# Editing a nanobody against a cyanobacterial winged helix-turn-helix protein

The target was a winged helix-turn-helix domain-containing protein from Cyanobacterium, possibly just one domain of it: MARIKFIKSRGGLTTTERILQIIQENPKGLTLKSLKREINRPVSMLNICLKTLIQTKQIRVTVELNEDQIQKIYSCH

The starting binder was a nanobody (VHH): QVQLQESGGGLVQAGGSLRLSCAASGRTDGIDLIGWFRQAPGTEREFVAAIDGILDRTYYADSVKGRFTISIDKAKNTVYLQMNSLKPEDTAVYYCAAIATIDVDNEGYYWGQGTQVTVSS

The predicted pose of the binder on its target:
């Protein structure tokens, strides 16, 4: 049994749409930690949304080193 | 806590190949990303390649794409870096590195001791 449920989030956007909007507003890119501060959602949900945005080529992800911290940086394609 | 141990470094002629291994031990169930960085003397440590278990992706630095291949044997908790068509500029200490989830909101960063790769011309 499959049910399709459309749940509006803040500002009438889905979580995935809100994530894309935030990334678009930050052209230097964002980390997952920075994104979580903006959208207080579970990390597992944020990762699902990010994976979708990457698969549809709306954002990209790179791996960088900031001092000794390994960071994944999400930015617009 | 995660421990990372590299092996497989050595001296090789330009155009040759090496395979590096990184054995992970300890609390390995929380590893989200594992891969390789390298550092030549007098330079900053740079990214080489990684496997992302969260996004189901691999990443390669442009300088190694097409020449290096990263893979994982999950049963052995061991990550491999197959390095082909080696160049003198690949000479560096290669470090295994990982991101692991400590708790819901915190991550830990873990580094191996490094293994020397020297490519002679």
């Amino acid at each position: 049994m499959a049910r399709i449920k459309f749940i509006k989030s803040r500002g009438g956007l889905t979580t995935t749409e809100r994530i894309l909007q935030i990334i678009q507003e930050n052209p230097k890119g964002l980390t997952l930690k920075s994104l979580k501060r903006e959208i207080n959602r579970p990390v597992s949900m944020l990762n699902i949304c990010l994976k979708t945005l990457i698969q549809t080529k709306q954002i990209r992800v790179t791996v960088e080193l900031n001092e000794d911290q390994i960071q994944k940086i999400y930015s617009c394609h | 806590q995660v421990q990372l141990q590299e092996s497989g470094g050595g001296l090789v002629q330009a155009g040759g190949s090496l395979r590096l291994s990184c054995a992970a031990s300890g609390r390995t169930d929380g590893i989200d990303l594992i891969g390789w960085f390298r550092q030549a003397p007098g330079t900053e440590r740079e990214f080489v390649a990684a496997i992302d278990g969260i996004l189901d992706r691999t990443y390669y630095a442009d300088s190694v794409k097409g020449r290096f291949t990263i893979s994982i044997d999950k049963a052995k908790n061991t990550v491999y870096l197959q390095m082909n068509s080696l160049k003198p500029e690949d000479t560096a200490v290669y470090y295994c590195a990982a991101i692991a989830t400590i708790d819901v909101d915190n991550e830990g960063y873990y580094w191996g001791q490094g293994t020397q790769v020297t490519v002679s011309s």

Residues are numbered sequentially along each chain, not by an antibody scheme. All structures and effects on binding are a prediction model's presumably reasonable guesses, and none was measured.

The site spanned a target helix bearing N47, K51 and I54, and strands running through V61, V63, L65, I70, K72 and Y74. The binder's CDR2 met the helix and strands, with D52 forming a salt bridge to target K72 and D56 to target K51. Framework residues F37, R45, F47 and W111 covered the hydrophobic patch of target V63, L65 and I70, while CDR3 reached target Q69 and I70.

Each mutant was made from, and compared with, the best design so far, called the incumbent. Edits always refer to the binder.

## D52->L, Y59->F, D105->Y

With D52->L, Y59->F and D105->Y, predicted affinity was lower, so the starting design remained the incumbent. Leucine at 52 could not keep the salt bridge to target K72, whereas F59 retained tyrosine's contacts with target V61 and V63. The binder shifted, and Y105 settled against target K36, R41 and P42. Binder D32 took over K72, but D56 lost target K51. The new aromatic contacts may not have repaid the disturbed charge pairs.

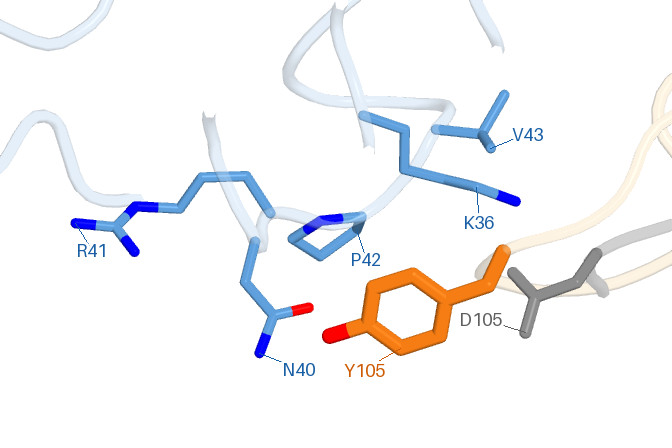
D105->Y near target K36, R41 and P42, with the old side chain gray, the new one orange and target residues blue. Each close-up shows one of several predicted models, with close polar atoms joined by dashes; a bond that most other predictions lack is treated as absent in the text.

## L55->E, Y59->S, V104->D

The modelled interaction got weaker after L55->E, Y59->S and V104->D, and the mutant was dropped. E55 lay against target K51 and I54 without forming a salt bridge, and D56 lost its own to K51. The short S59 no longer reached target V61 or V63. Although D104 gained a backbone hydrogen bond to target V43, the loss of hydrophobic cover in CDR2 plausibly mattered more.

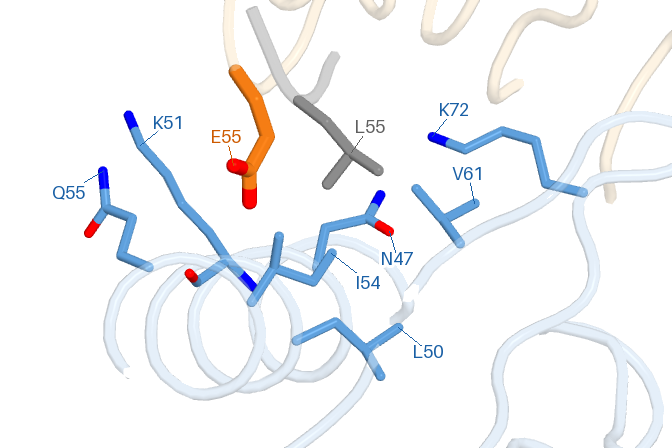
L55->E beside target K51, I54 and V61.

## I54->V, Y109->V

The mutant carrying I54->V and Y109->V was predicted to bind more tightly and became the incumbent. Binder V54 still met target N47, and V109 kept target I70 while giving up Q69. Elsewhere, binder R45 formed a salt bridge with target D68, W111 leaned on the same residue, and L55 reached target I54. Smaller side chains may have let their neighbors seat better, though neither edit was tested alone.

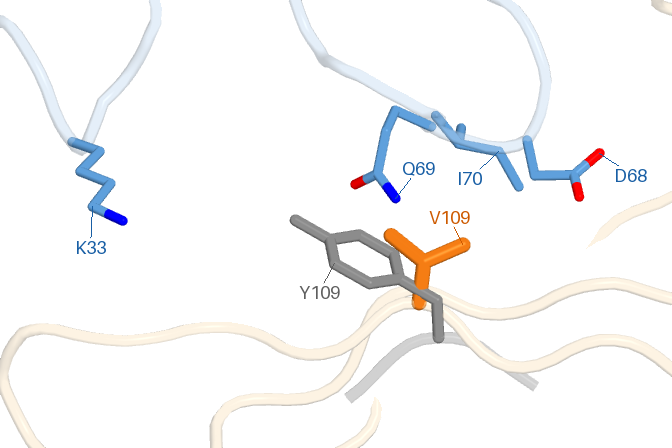
Y109->V near target D68, Q69 and I70.

## V54->I, I99->H, V104->D

Together, V54->I, I99->H and V104->D were computed to be strongly unfavorable. The restored isoleucine added a backbone hydrogen bond to target K51, and H99 touched target I70 and Q71. D104 paired with target K36, but binder D105 lost its salt bridge to that lysine, making this merely an exchange. Binder L55 also left target V61 and Y74, which may have contributed. The incumbent stayed.

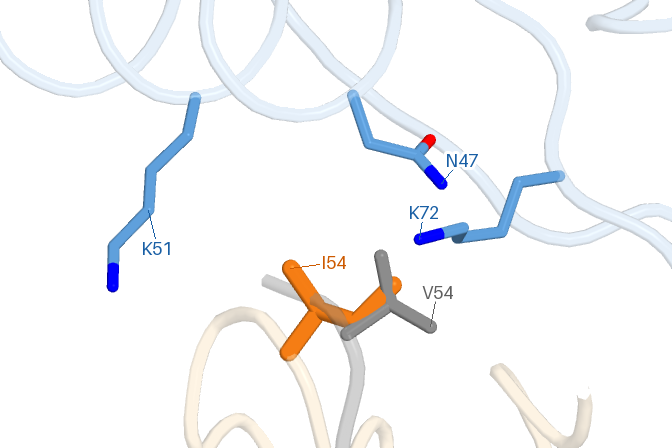
V54->I among target N47, K51 and K72.

## L33->Y

On its own, L33->Y made predicted affinity much lower and was discarded. The CDR1 leucine had rested against target K72, whereas tyrosine lay on target V63 and I70. Binder F47 lost V63, and the salt bridge from binder R45 to target D68 disappeared. The ring probably intruded on a surface that the framework already covered.

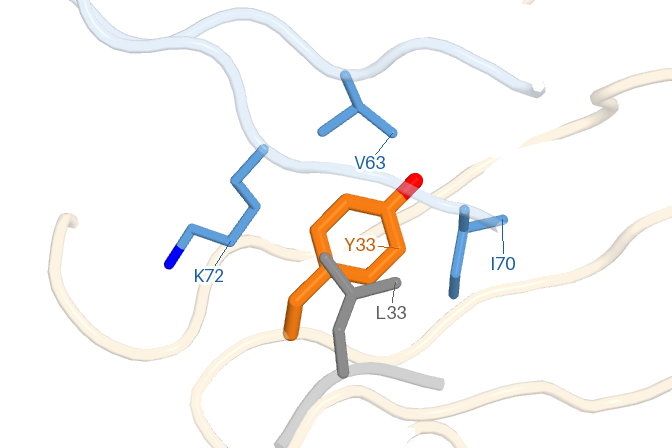
L33->Y with target V63, I70 and K72.

## I99->H, D105->G

Combining I99->H with D105->G gave a mutant inferior by the score, and neither edit was kept. Histidine only grazed target I70, where isoleucine had made firm contact. Glycine removed the carboxylate that paired with target K36 and probably loosened CDR3. That lost salt bridge was a plausible cost, although the edits were not separated.

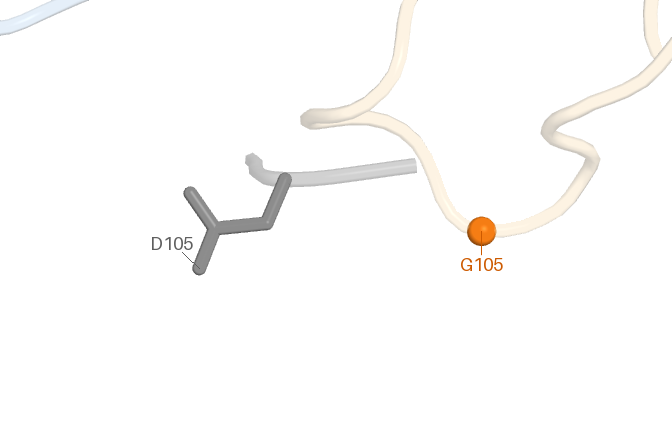
D105->G, with the old binder laid onto the new pose and no target residue near enough to draw.

## D52->N, L55->S, V109->L

After D52->N, L55->S and V109->L, the modelled interaction got far weaker, leaving the incumbent in place. The model could not position this mutant reliably, so its contacts were unknown. Asparagine lacks the charge that had paired with target K72, and serine is too small to replace leucine across target K51, I54, V61 and Y74. Either might have undermined CDR2, and the effect of L109 near target I70 could not be judged.

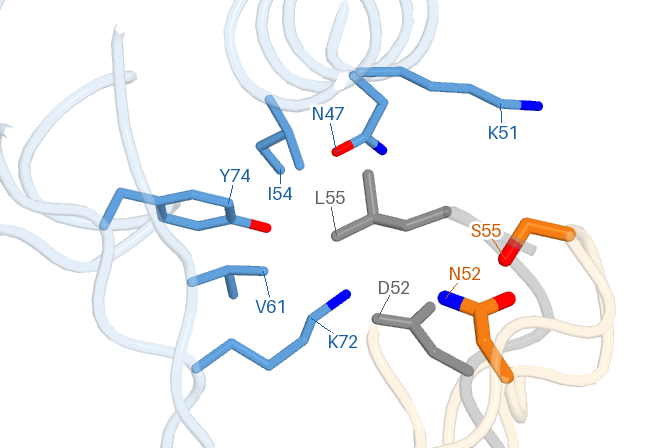
L55->S and D52->N laid onto the earlier pose, near target K51, I54, V61, K72 and Y74.

## V104->D

V104->D alone left predicted affinity essentially unchanged and was not adopted. Valine had only brushed target K36 and V43, and aspartate found no lasting partner. An acid near a lysine evidently did not guarantee a salt bridge.

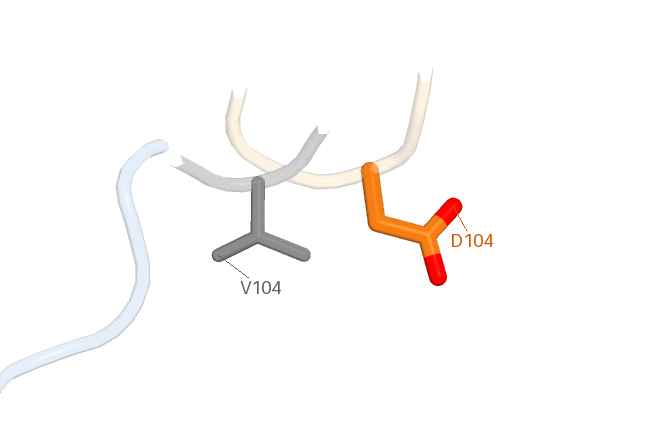
V104->D, with no target residue close enough to show.

## L33->I, D52->E, V109->W

The set L33->I, D52->E and V109->W was far inferior by the score and was rejected. No dependable binding arrangement emerged, so any explanation is tentative. Isoleucine changed the branching of a side chain resting on target K72, glutamate lengthened that lysine's acidic partner, and tryptophan added bulk beside target I70. Keeping the charge at 52 was not enough in this combination.

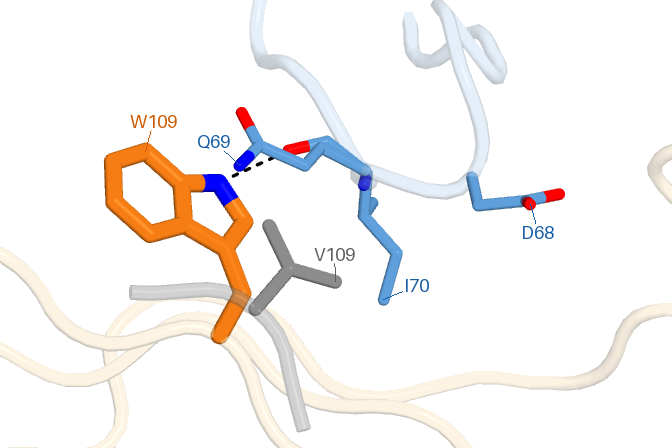
V109->W beside target D68, Q69 and I70.

## D52->N, D105->H, N106->L

The mutant with D52->N, D105->H and N106->L was predicted to bind much more weakly, and the incumbent held. Its placement on the target was too uncertain to read. The edits removed the acidic partners of both target K72 and K36, a likely handicap against such a basic surface. N106 had made no lasting contact to lose.

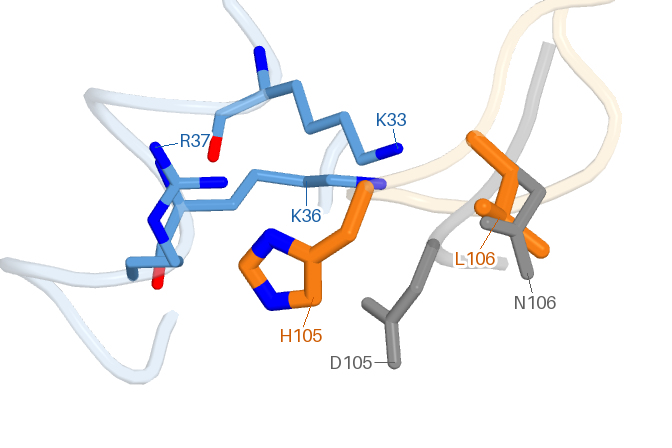
D105->H and N106->L superposed on the earlier pose, near target K33, K36 and R37.

## L55->I, A97->S

L55->I with A97->S was computed to be highly unfavorable and was set aside. Isoleucine kept target K51 and I54 but lost V61 and Y74, perhaps because branching near the backbone suited the space less well. S97, like alanine, only skimmed target I70. Binder R45 and W111 also lost contacts with target D68, so the disturbance extended into the framework.

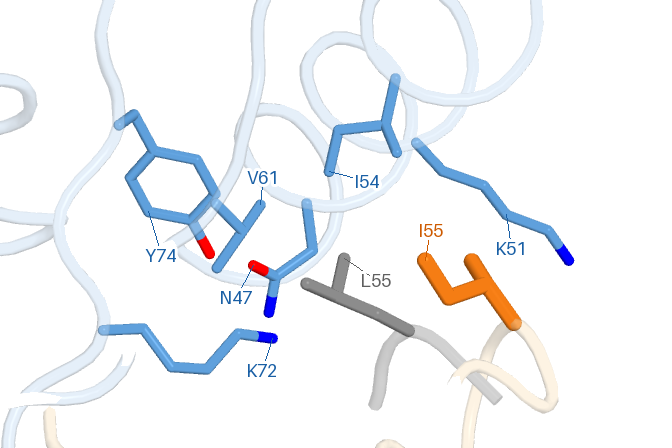
L55->I amid target K51, I54, V61 and Y74.

## V104->D, N106->R, V109->Y

Predicted affinity was higher with V104->D, N106->R and V109->Y, and this mutant became the incumbent. D104 now lay against target P42 and S44 and hydrogen-bonded to V43 and S44, a good fit for a short polar side chain beside exposed backbone. R106 just touched target V43, and the restored Y109 regained target Q69. Binder T101 and E107 gained contacts too, while R45 lost its salt bridge.

Since V104->D alone had been neutral, the gain apparently needed at least one accompanying edit, perhaps to reposition CDR3.

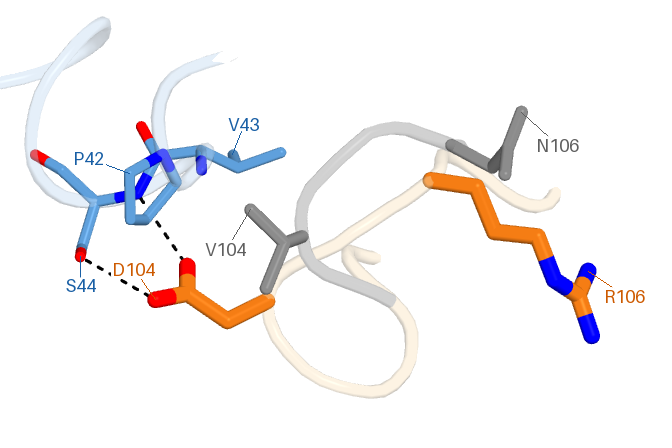
V104->D and N106->R near target P42, V43 and S44, with the old binder laid onto the new pose.

## I99->H

The single edit I99->H made the modelled interaction stronger and was carried into a new incumbent. Isoleucine had contacted target I70, Q71 and K72, while histidine only grazed I70, so local contacts did not explain the gain. The benefit may have been indirect: binder F37 reached target E64, D52 drew against K72, and R57 regained V61, although CDR3 lost some contact with V43. The earlier mutants containing H99 had carried other edits on a different background.

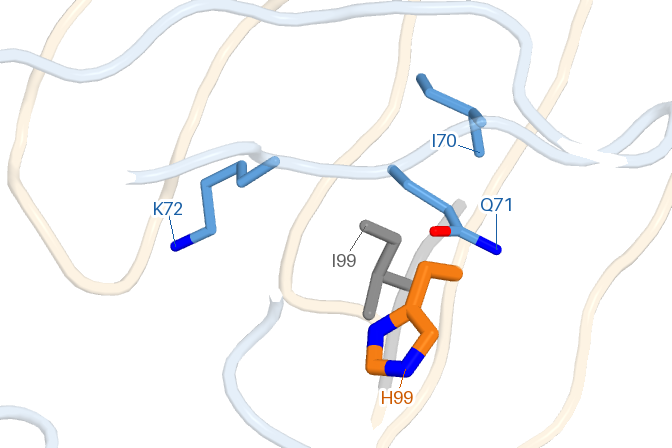
I99->H next to target I70, Q71 and K72.

## V54->A, E107->D, Y109->R

With V54->A, E107->D and Y109->R, the mutant was predicted to bind far more weakly and was dropped. Alanine scarcely reached target N47, and arginine kept only Q69 of the target residues Q69, I70 and Q71 that tyrosine had covered. D107 gained a salt bridge to target K33, but binder D104 lost the one it had in the incumbent, to K36. The new charge pair apparently could not offset these losses.

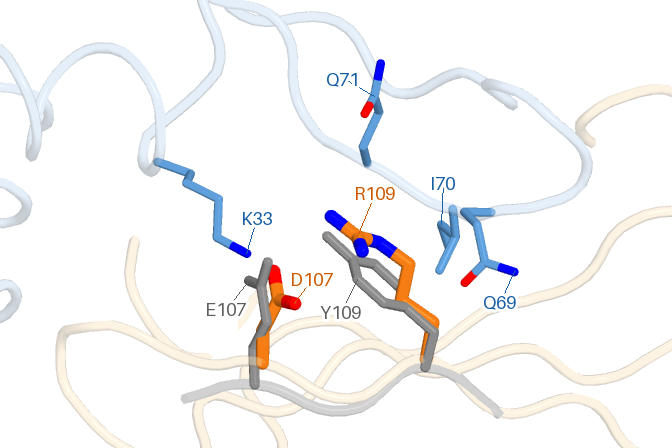
Y109->R and E107->D with target K33, Q69, I70 and Q71.

## V54->I, T101->I

The pair V54->I and T101->I proved inferior by the score, so the incumbent remained. Isoleucine at 54 met target N47 just as valine had. I101 lightly touched target V43 and N47, where threonine had made no lasting contact. The contacts offered no clear reason for the decline.

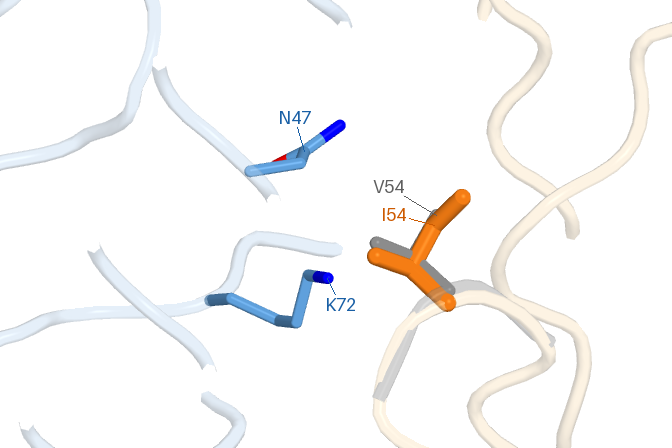
V54->I near target N47 and K72.

## L55->T, D56->Q, D104->W

L55->T, D56->Q and D104->W left predicted affinity much lower and were not kept. None of the new residues held on to the target. The binder lost leucine's cover of target K51, I54 and V61, the salt bridges to K51 and K36, and the hydrogen bond to the V43 backbone. Stripping contacts from CDR2 and CDR3 together probably explained the size of the drop.

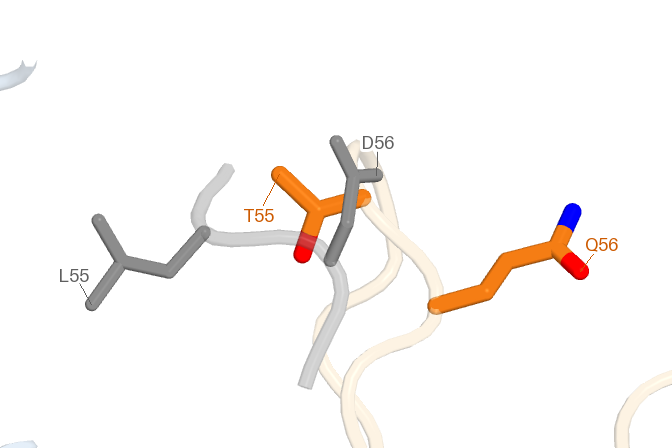
L55->T and D56->Q, with the old binder laid onto the new pose and no target residue within drawing range.

## V54->Y, L55->Y, D104->Y

Introducing V54->Y, L55->Y and D104->Y weakened the modelled interaction, and the incumbent was retained. Y54 contacted target N47 and K51, Y55 hydrogen-bonded to target Y74, and Y104 made backbone hydrogen bonds with target V43 and S44. However, the salt bridges from binder D56 to target K51 and from D104 to K36 were gone. The aromatic contacts, and a new pairing of binder D32 with target K72, seemingly did not compensate.

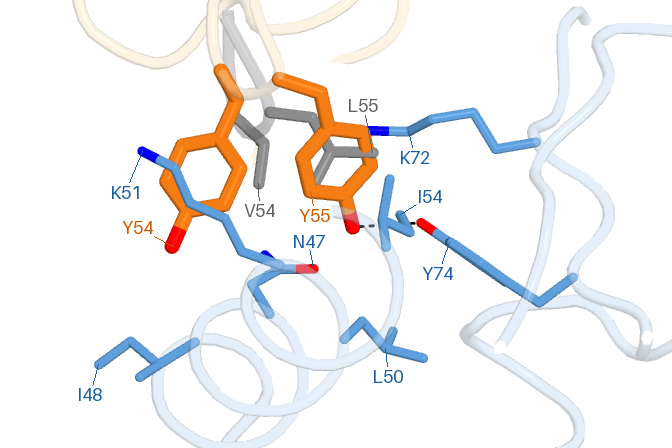
L55->Y and V54->Y around target N47, K51, I54, K72 and Y74.

## L33->Y, E107->K

L33->Y with E107->K was computed to be very unfavorable and was discarded. The model found no trustworthy placement for it. Tyrosine replaced a leucine lying on target I70 and K72, an edit that had already been costly alone. Lysine at 107 may have added repulsion near target K33.

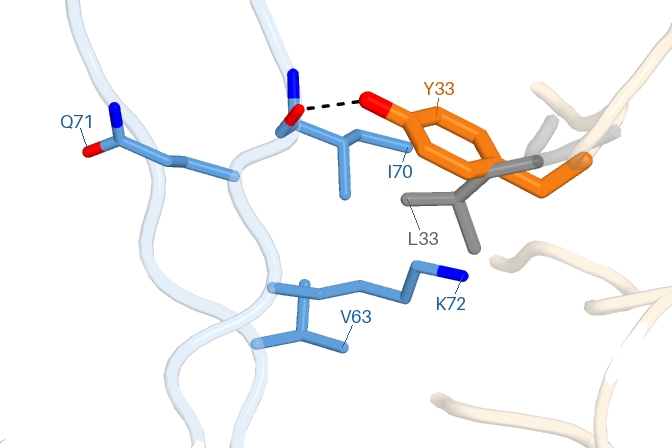
L33->Y beside target V63, I70, Q71 and K72.

## The resulting design

The best design overall was the incumbent produced by I99->H: QVQLQESGGGLVQAGGSLRLSCAASGRTDGIDLIGWFRQAPGTEREFVAAIDGVLDRTYYADSVKGRFTISIDKAKNTVYLQMNSLKPEDTAVYYCAAHATIDDDREGYYWGQGTQVTVSS

It differed from the start by I54->V, I99->H, V104->D and N106->R, with position 109 back at tyrosine. Its predicted affinity was far higher than the start's, and its interface was modelled with confidence.

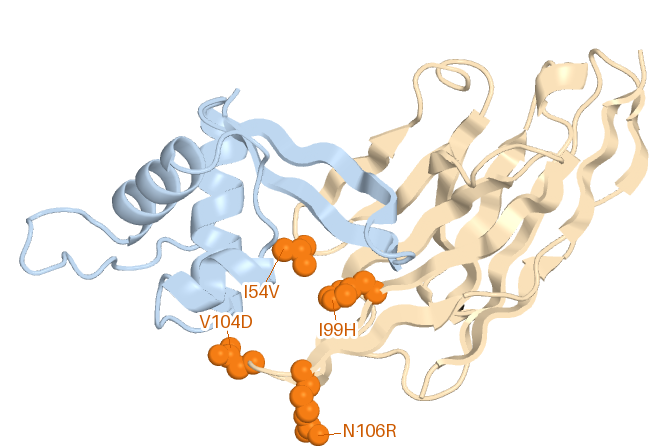
The final complex, with the target pale blue, the binder pale orange and side chains that differ from the start as orange spheres.

## What this target wants from a binder

The predictions favored acids facing the target's lysines: binder D52 at K72, D56 at K51, and D104 and D105 at K36. Every mutant that removed one of these aspartates fared worse, though always alongside other edits. D104 also hydrogen-bonded to the target's V43 backbone, but its value depended on the surrounding CDR3.

They also favored well-fitted hydrophobic side chains. Binder L55 spanned target K51, I54 and V61, and no mutant replacing it improved. Valine suited binder position 54 at target N47, and L33 fitted against target I70 and K72. Binder F37, F47, Y59 and W111 covered the patch around target V61, V63, L65 and I70, though the framework positions were never varied. Position 109 accepted tyrosine or valine on target I70. Histidine helped at 99 once D104, R106 and Y109 were present.

The clearest thing to avoid was tyrosine at binder position 33. More tentatively, the predictions disfavored shrinking or reshaping L55, putting arginine at 109, and trading established salt bridges for bulkier side chains.